# Fitting a two-helix minibinder to P36p

An exposed β-sheet poses an awkward chemical problem: a binder must cover its nonpolar side chains without stranding the charges and amides among them, which give up water only at a cost. The target here, the 6-Cys domain of the Plasmodium falciparum sporozoite surface protein P36p, presented such a mixture across its strands and adjoining loops.

Target sequence: VCSNVIQDVISIGNVDICVVNVNSDEAQECILNNEFGKLLLFVCNMNDAFSTTAKTHPENCPSRAFVNQSNPTENSPEVDTYSIYPNLFGTNENRLNDTYSLYSTPYSNMDIDFSCLCYGDKQDKVKHIMRINIKKT

Starting binder, 63 residues: SEELFEELKERLKELLRKKFRRRRERKGGEIDEEDEEEIEEMAEEKASEIIEIIKKVYRKYFN

All structures and all effects on binding were computed rather than measured. Each variant was made from, and compared with, the best design so far, called the baseline. Mutations always refer to the binder.

1. K18R, in helix 1, was predicted to be neutral, leaving the design as poor as before. The mutation kept the positive charge while exchanging an amine for a guanidinium group. Neither version could be placed reliably on the target, so there were no contacts to interpret, and the starting sequence remained the baseline.

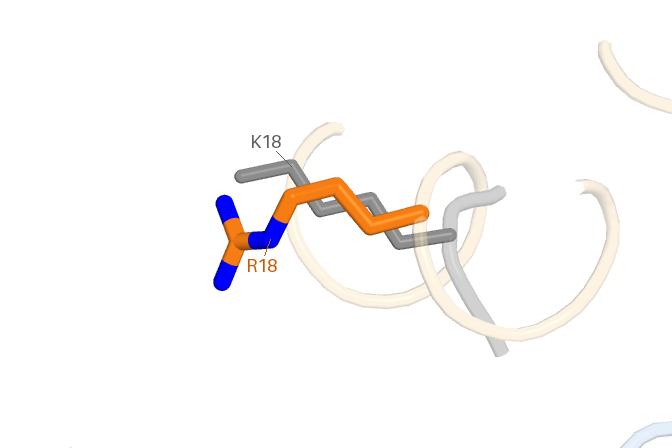
K18R, with the old side chain gray and the new one orange; target residues, blue in the close-ups, are too distant to appear here. The close-ups each come from a single predicted structure, whose polar contacts are dashed; the discussion ignores those that don't recur across predictions.

2. M42R+E49R, both in helix 2, was predicted to be advantageous and became the baseline. The binder now had a definite position, with its R42 against target A49 and its R49 just grazing target R95, L96 and Y100. The added positive charge may have suited a site with several carboxylates, but these sparse contacts did not explain the gain or show which mutation mattered.

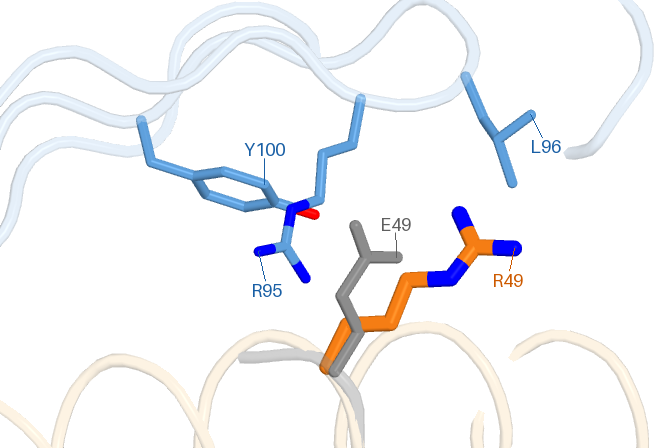
E49R with target residues R95, L96 and Y100.

3. Y58N, late in helix 2, was predicted to be slightly damaging and was dropped. The tyrosine had hydrogen-bonded to target N14 and rested against both that residue and target V15, whereas asparagine only brushed target N14 and L39. Binder L8 also lost target V15, although a few contacts formed elsewhere. The small amide probably lacked the reach to replace the phenol ring.

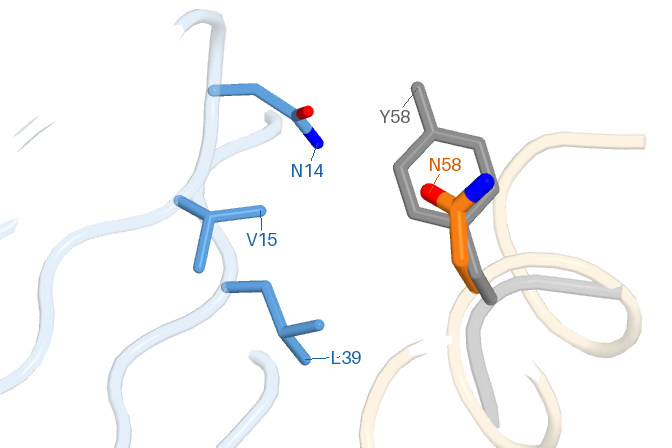
Y58N with target residues N14, V15 and L39.

4. L16D+Y58K was predicted to be tolerated, with no gain to displace the baseline. In helix 1, leucine had touched target M46, while aspartate found no lasting partner. The lysine kept the hydrogen bond to target N14 and lay against target L39, and binder I54 picked up target V15. Taken with the asparagine result, this suggested that position 58 could use a long side chain with a polar tip, though the second mutation blurred the comparison.

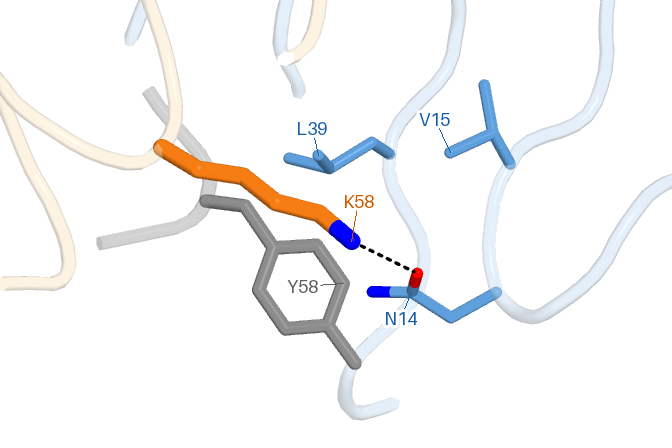
Y58K with target residues N14, V15 and L39.

5. R23D+I53F+K60L was predicted to be strongly advantageous, and all three mutations were carried forward. Binder position 23 traded a salt bridge with target D48 for a hydrogen bond to target N21. At position 53, phenylalanine kept the isoleucine's contacts with target E93 and Y100 and also reached L41, while nearby binder I50 settled onto target V43. Neither lysine nor leucine at position 60 made a persistent contact. Fuller coverage of the nonpolar sheet was a plausible cause, but the credit could not be assigned to one mutation.

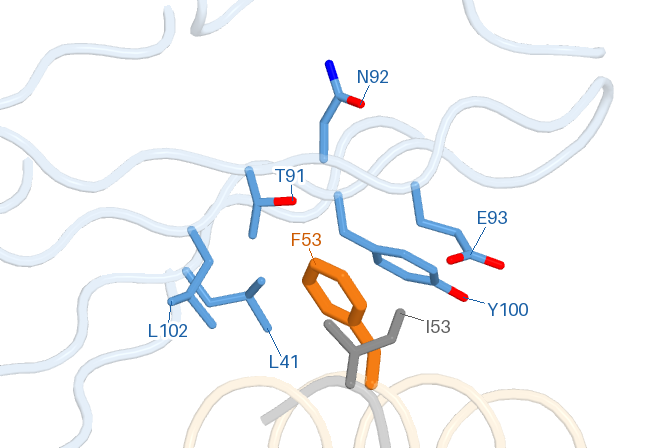
I53F with target residues including L41, E93, Y100 and L102.

6. L8F+R49Y came out as damaging in the prediction and was discarded. Phenylalanine touched target I12 and V15, as leucine had. The tyrosine replaced glancing contacts with a hydrogen bond to target E93 and packing against R95 and Y100. However, the binder shifted, and its L4 and E7 left target I12 as its L12 and L15 moved onto that residue. One or both rings may have been accommodated at the expense of the overall fit.

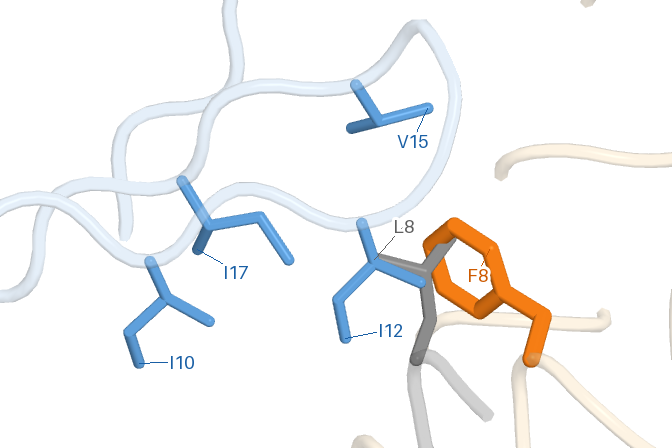
L8F with target residues I10, I12, V15 and I17.

7. Y61I, near the end of helix 2, was predicted to be advantageous and joined the baseline. Tyrosine had hydrogen-bonded to target S104; isoleucine instead lay against target F89, which binder L60 now reached as well. A hydrogen bond at a surface competes with water, so a nonpolar cluster around the phenyl ring was probably worth more, even though binder K19 and F20 lost target M46.

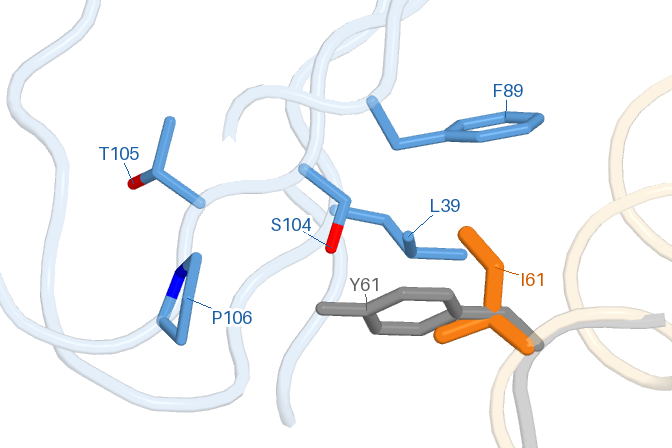
Y61I with target residues including L39, F89 and S104.

8. L8V was tolerated in the prediction but was not adopted. Leucine had spanned target I12, V15 and I17 from helix 1, and the shorter valine reached only I12. Binder Y58 also lost its hydrogen bond to target N14. New contacts from binder E45 to target L96 and from binder I50 to target M46 may have made up the difference.

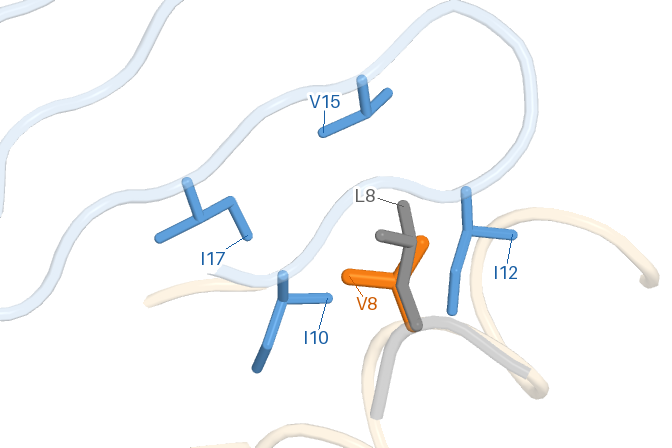
L8V with target residues I10, I12, V15 and I17.

9. R24K, in helix 1, was predicted to be damaging, so arginine stayed. It had formed a salt bridge with target loop residue D48, which lysine scarcely reached. Binder D23 now also sat close to D48, bringing two negative charges together. Since the mutation preserved charge, arginine's greater length and broader hydrogen-bonding group were the likely difference.

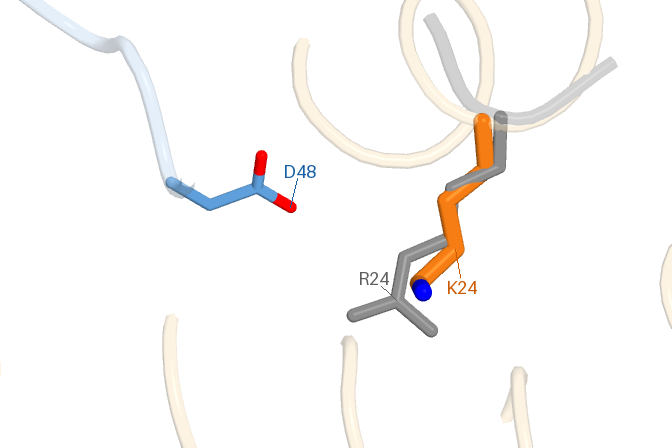
R24K with target residue D48.

10. R11A+K18R was predicted to be slightly advantageous, and both helix 1 mutations were kept. Arginine at position 11 had lain across target I10 and I12, while alanine touched only I10. Position 18 had no consistent partner before or after. Removing a flexible, charged side chain from a nonpolar patch may have helped, but no new contact accounted for the small gain.

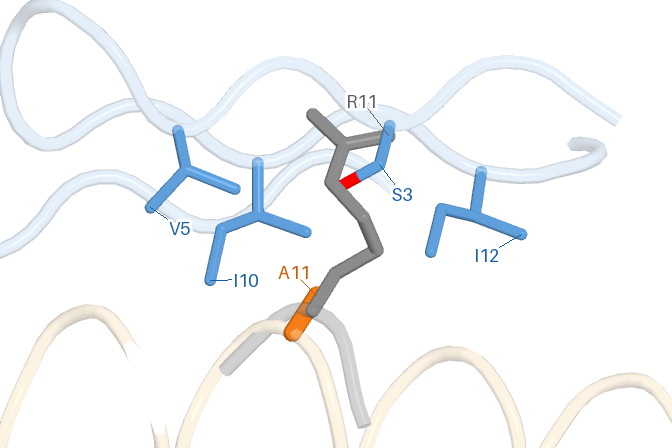
R11A with target residues S3, V5, I10 and I12.

11. F53H was predicted to be tolerated and left the baseline unchanged. Phenylalanine had covered target L41, T91, E93 and L102; the smaller, more polar histidine touched E93 and Y100. Salt bridges appeared between binder R26 and target D25 and between binder R49 and target D98, perhaps offsetting the lost contact with the two leucines.

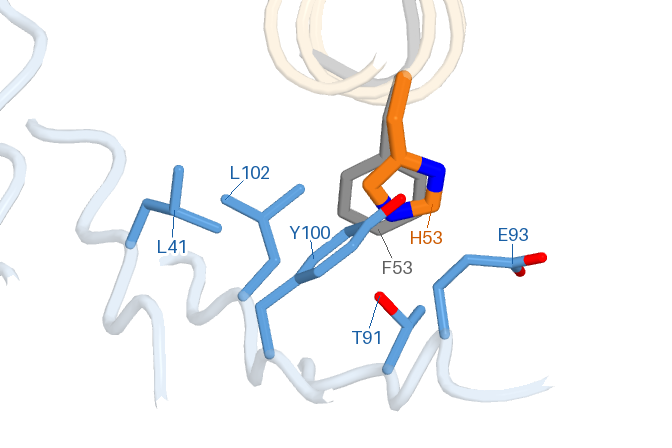
F53H with target residues L41, T91, E93, Y100 and L102.

12. For I50W, in helix 2, the prediction was a tolerated change, and isoleucine was retained. Tryptophan kept the contacts with target V43 and Y100, extended to L41 and M46, and hydrogen-bonded to D98. Meanwhile, binder K19 exchanged its salt bridge with target D8 for a hydrogen bond to target N45, and binder D23 lost target N21. There was evidently room for a large ring, but its local gains seemed to be cancelled along helix 1.

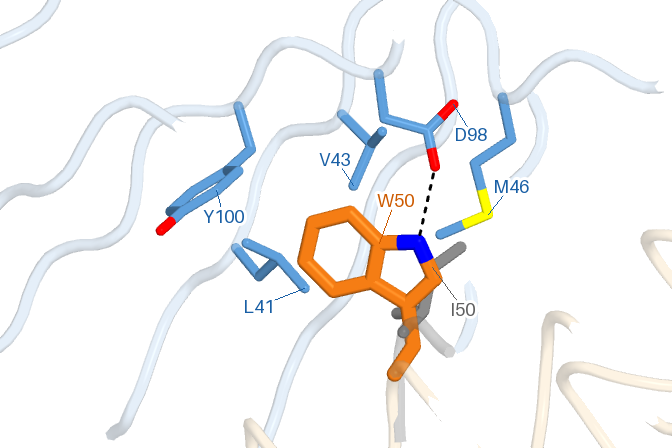
I50W with target residues L41, V43, M46, D98 and Y100.

13. I61L was predicted to be tolerated and was not carried forward. Leucine preserved the contact with target F89 and added Y103. Farther away, binder D23 switched its hydrogen bond from target N21 to N23. The two isomers appeared about equally able to cover the target's phenyl ring, consistent with a need for nonpolar surface more than for a particular branching pattern.

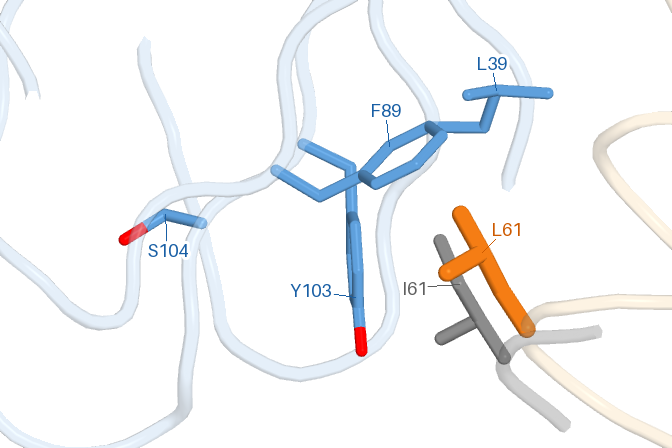
I61L with target residues L39, F89, Y103 and S104.

14. E7R, early in helix 1, was computed to be tolerated, and the baseline kept its glutamate. Both side chains leaned on target I12, presumably through their methylene groups. Neither formed a salt bridge with the target, which could explain why reversing the charge mattered so little.

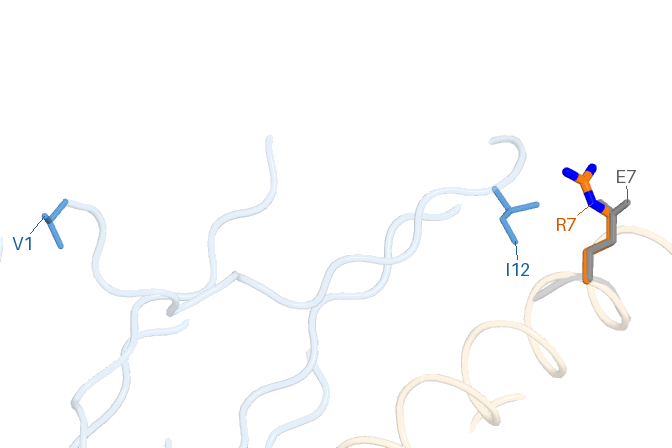
E7R with target residues V1 and I12.

15. V57M, in helix 2, was predicted to be advantageous and entered the baseline. Methionine touched the same target residues as valine, F89 and L102. Around it, binder L60 regained target F89 and binder I61 reached target S104, while the distant binder D23 added a hydrogen bond to target N23. The longer, flexible thioether side chain probably filled the space between helix and sheet better, and methionine also generally suits a helix better than β-branched valine does.

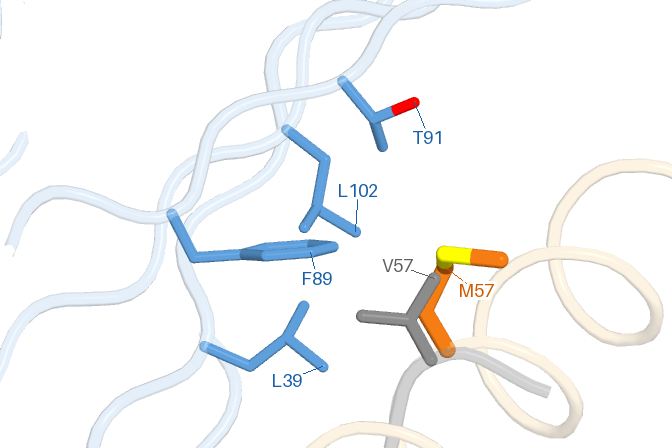
V57M with target residues L39, F89, T91 and L102.

16. L8V+I61M+F62H was predicted to be severely damaging and was rejected. Valine at position 8 lost target I17, while methionine at 61 kept target F89 and S104 and added L39. At position 62, phenylalanine had rested on target G37 and L39, but histidine held no stable contact. Because L8V alone had been tolerated in an earlier baseline and position 61 kept its partners, suspicion fell on F62H, although the three effects could not be separated.

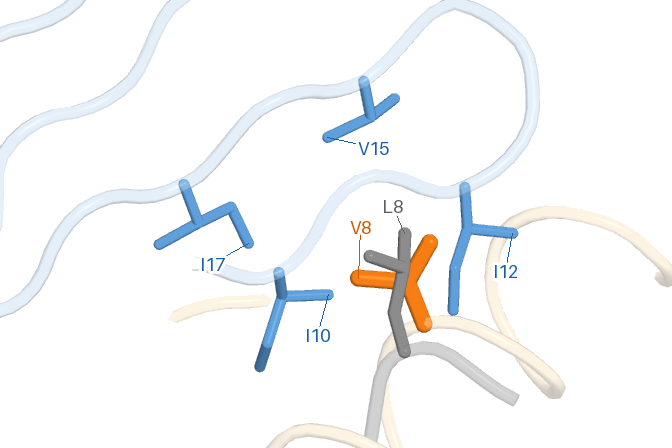
L8V, one of this variant's three mutations, with target residues I10, I12, V15 and I17.

17. L15W+F62H was strongly damaging in the prediction, and the baseline stood. Tryptophan met the same target residues as leucine, D8, I10 and V19, but binder L4 and E7 lost target I12, and binder L8 lost target V15. Histidine at position 62 again gave up target G37 and L39. Two large losses sharing F62H pointed to the phenylalanine as an anchor for the end of helix 2. That mutation was never tried alone, however, and the bulky tryptophan may also have unsettled helix 1.

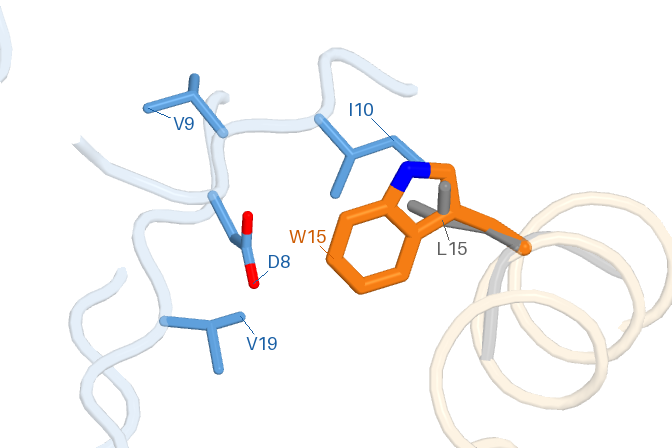
L15W with target residues D8, V9, I10 and V19, the old binder superimposed on the new pose.

The best design overall was variant 15, which carried R11A+K18R+R23D+M42R+E49R+I53F+V57M+K60L+Y61I. It was predicted to be far better than the start, and its interface was modelled with confidence.

Final sequence: SEELFEELKEALKELLRRKFRRDRERKGGEIDEEDEEEIEERAEEKASRIIEFIKKMYRLIFN

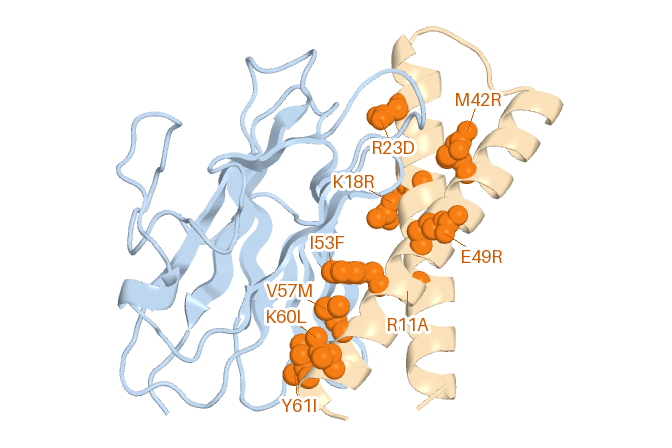
The whole final complex, with the target pale blue, the binder pale orange and the side chains that differ from the start as orange spheres.

The predictions favored a broad nonpolar face built from both helices. On helix 1, binder L4, L8, A11, L12 and L15 together covered target I10, I12, V15, I17 and V19. On helix 2, binder I50, F53 and I54 covered the area around target L41, V43, Y100 and L102, where tryptophan at 50 or histidine at 53 was accepted without benefit. The clearest single gains came beside target F89, with methionine at binder position 57 and isoleucine at 61, where leucine served about as well. Position 58 appeared to need a long hydrogen-bonding side chain for target N14, and position 62 probably needed its phenyl ring against target G37 and L39.

Around that face, the favored design matched the target's polar groups. Binder R18 and K19 paired with target D8, binder R26 with target D25, binder K46 with target D98 and binder E52 with target R95, while binder D23 hydrogen-bonded to target N21, N23 and N47. Arginine was preferred to lysine at binder position 24, although in the final model it was binder K27 that paired with target D48.

The predictions argued against shortening the side chains at binder positions 24 and 58 to lysine and asparagine, respectively, and against returning to tyrosine at 61. With less certainty, because these mutations came in combinations, they also disfavored histidine at 62 and new aromatic bulk at 8, 15 or 49.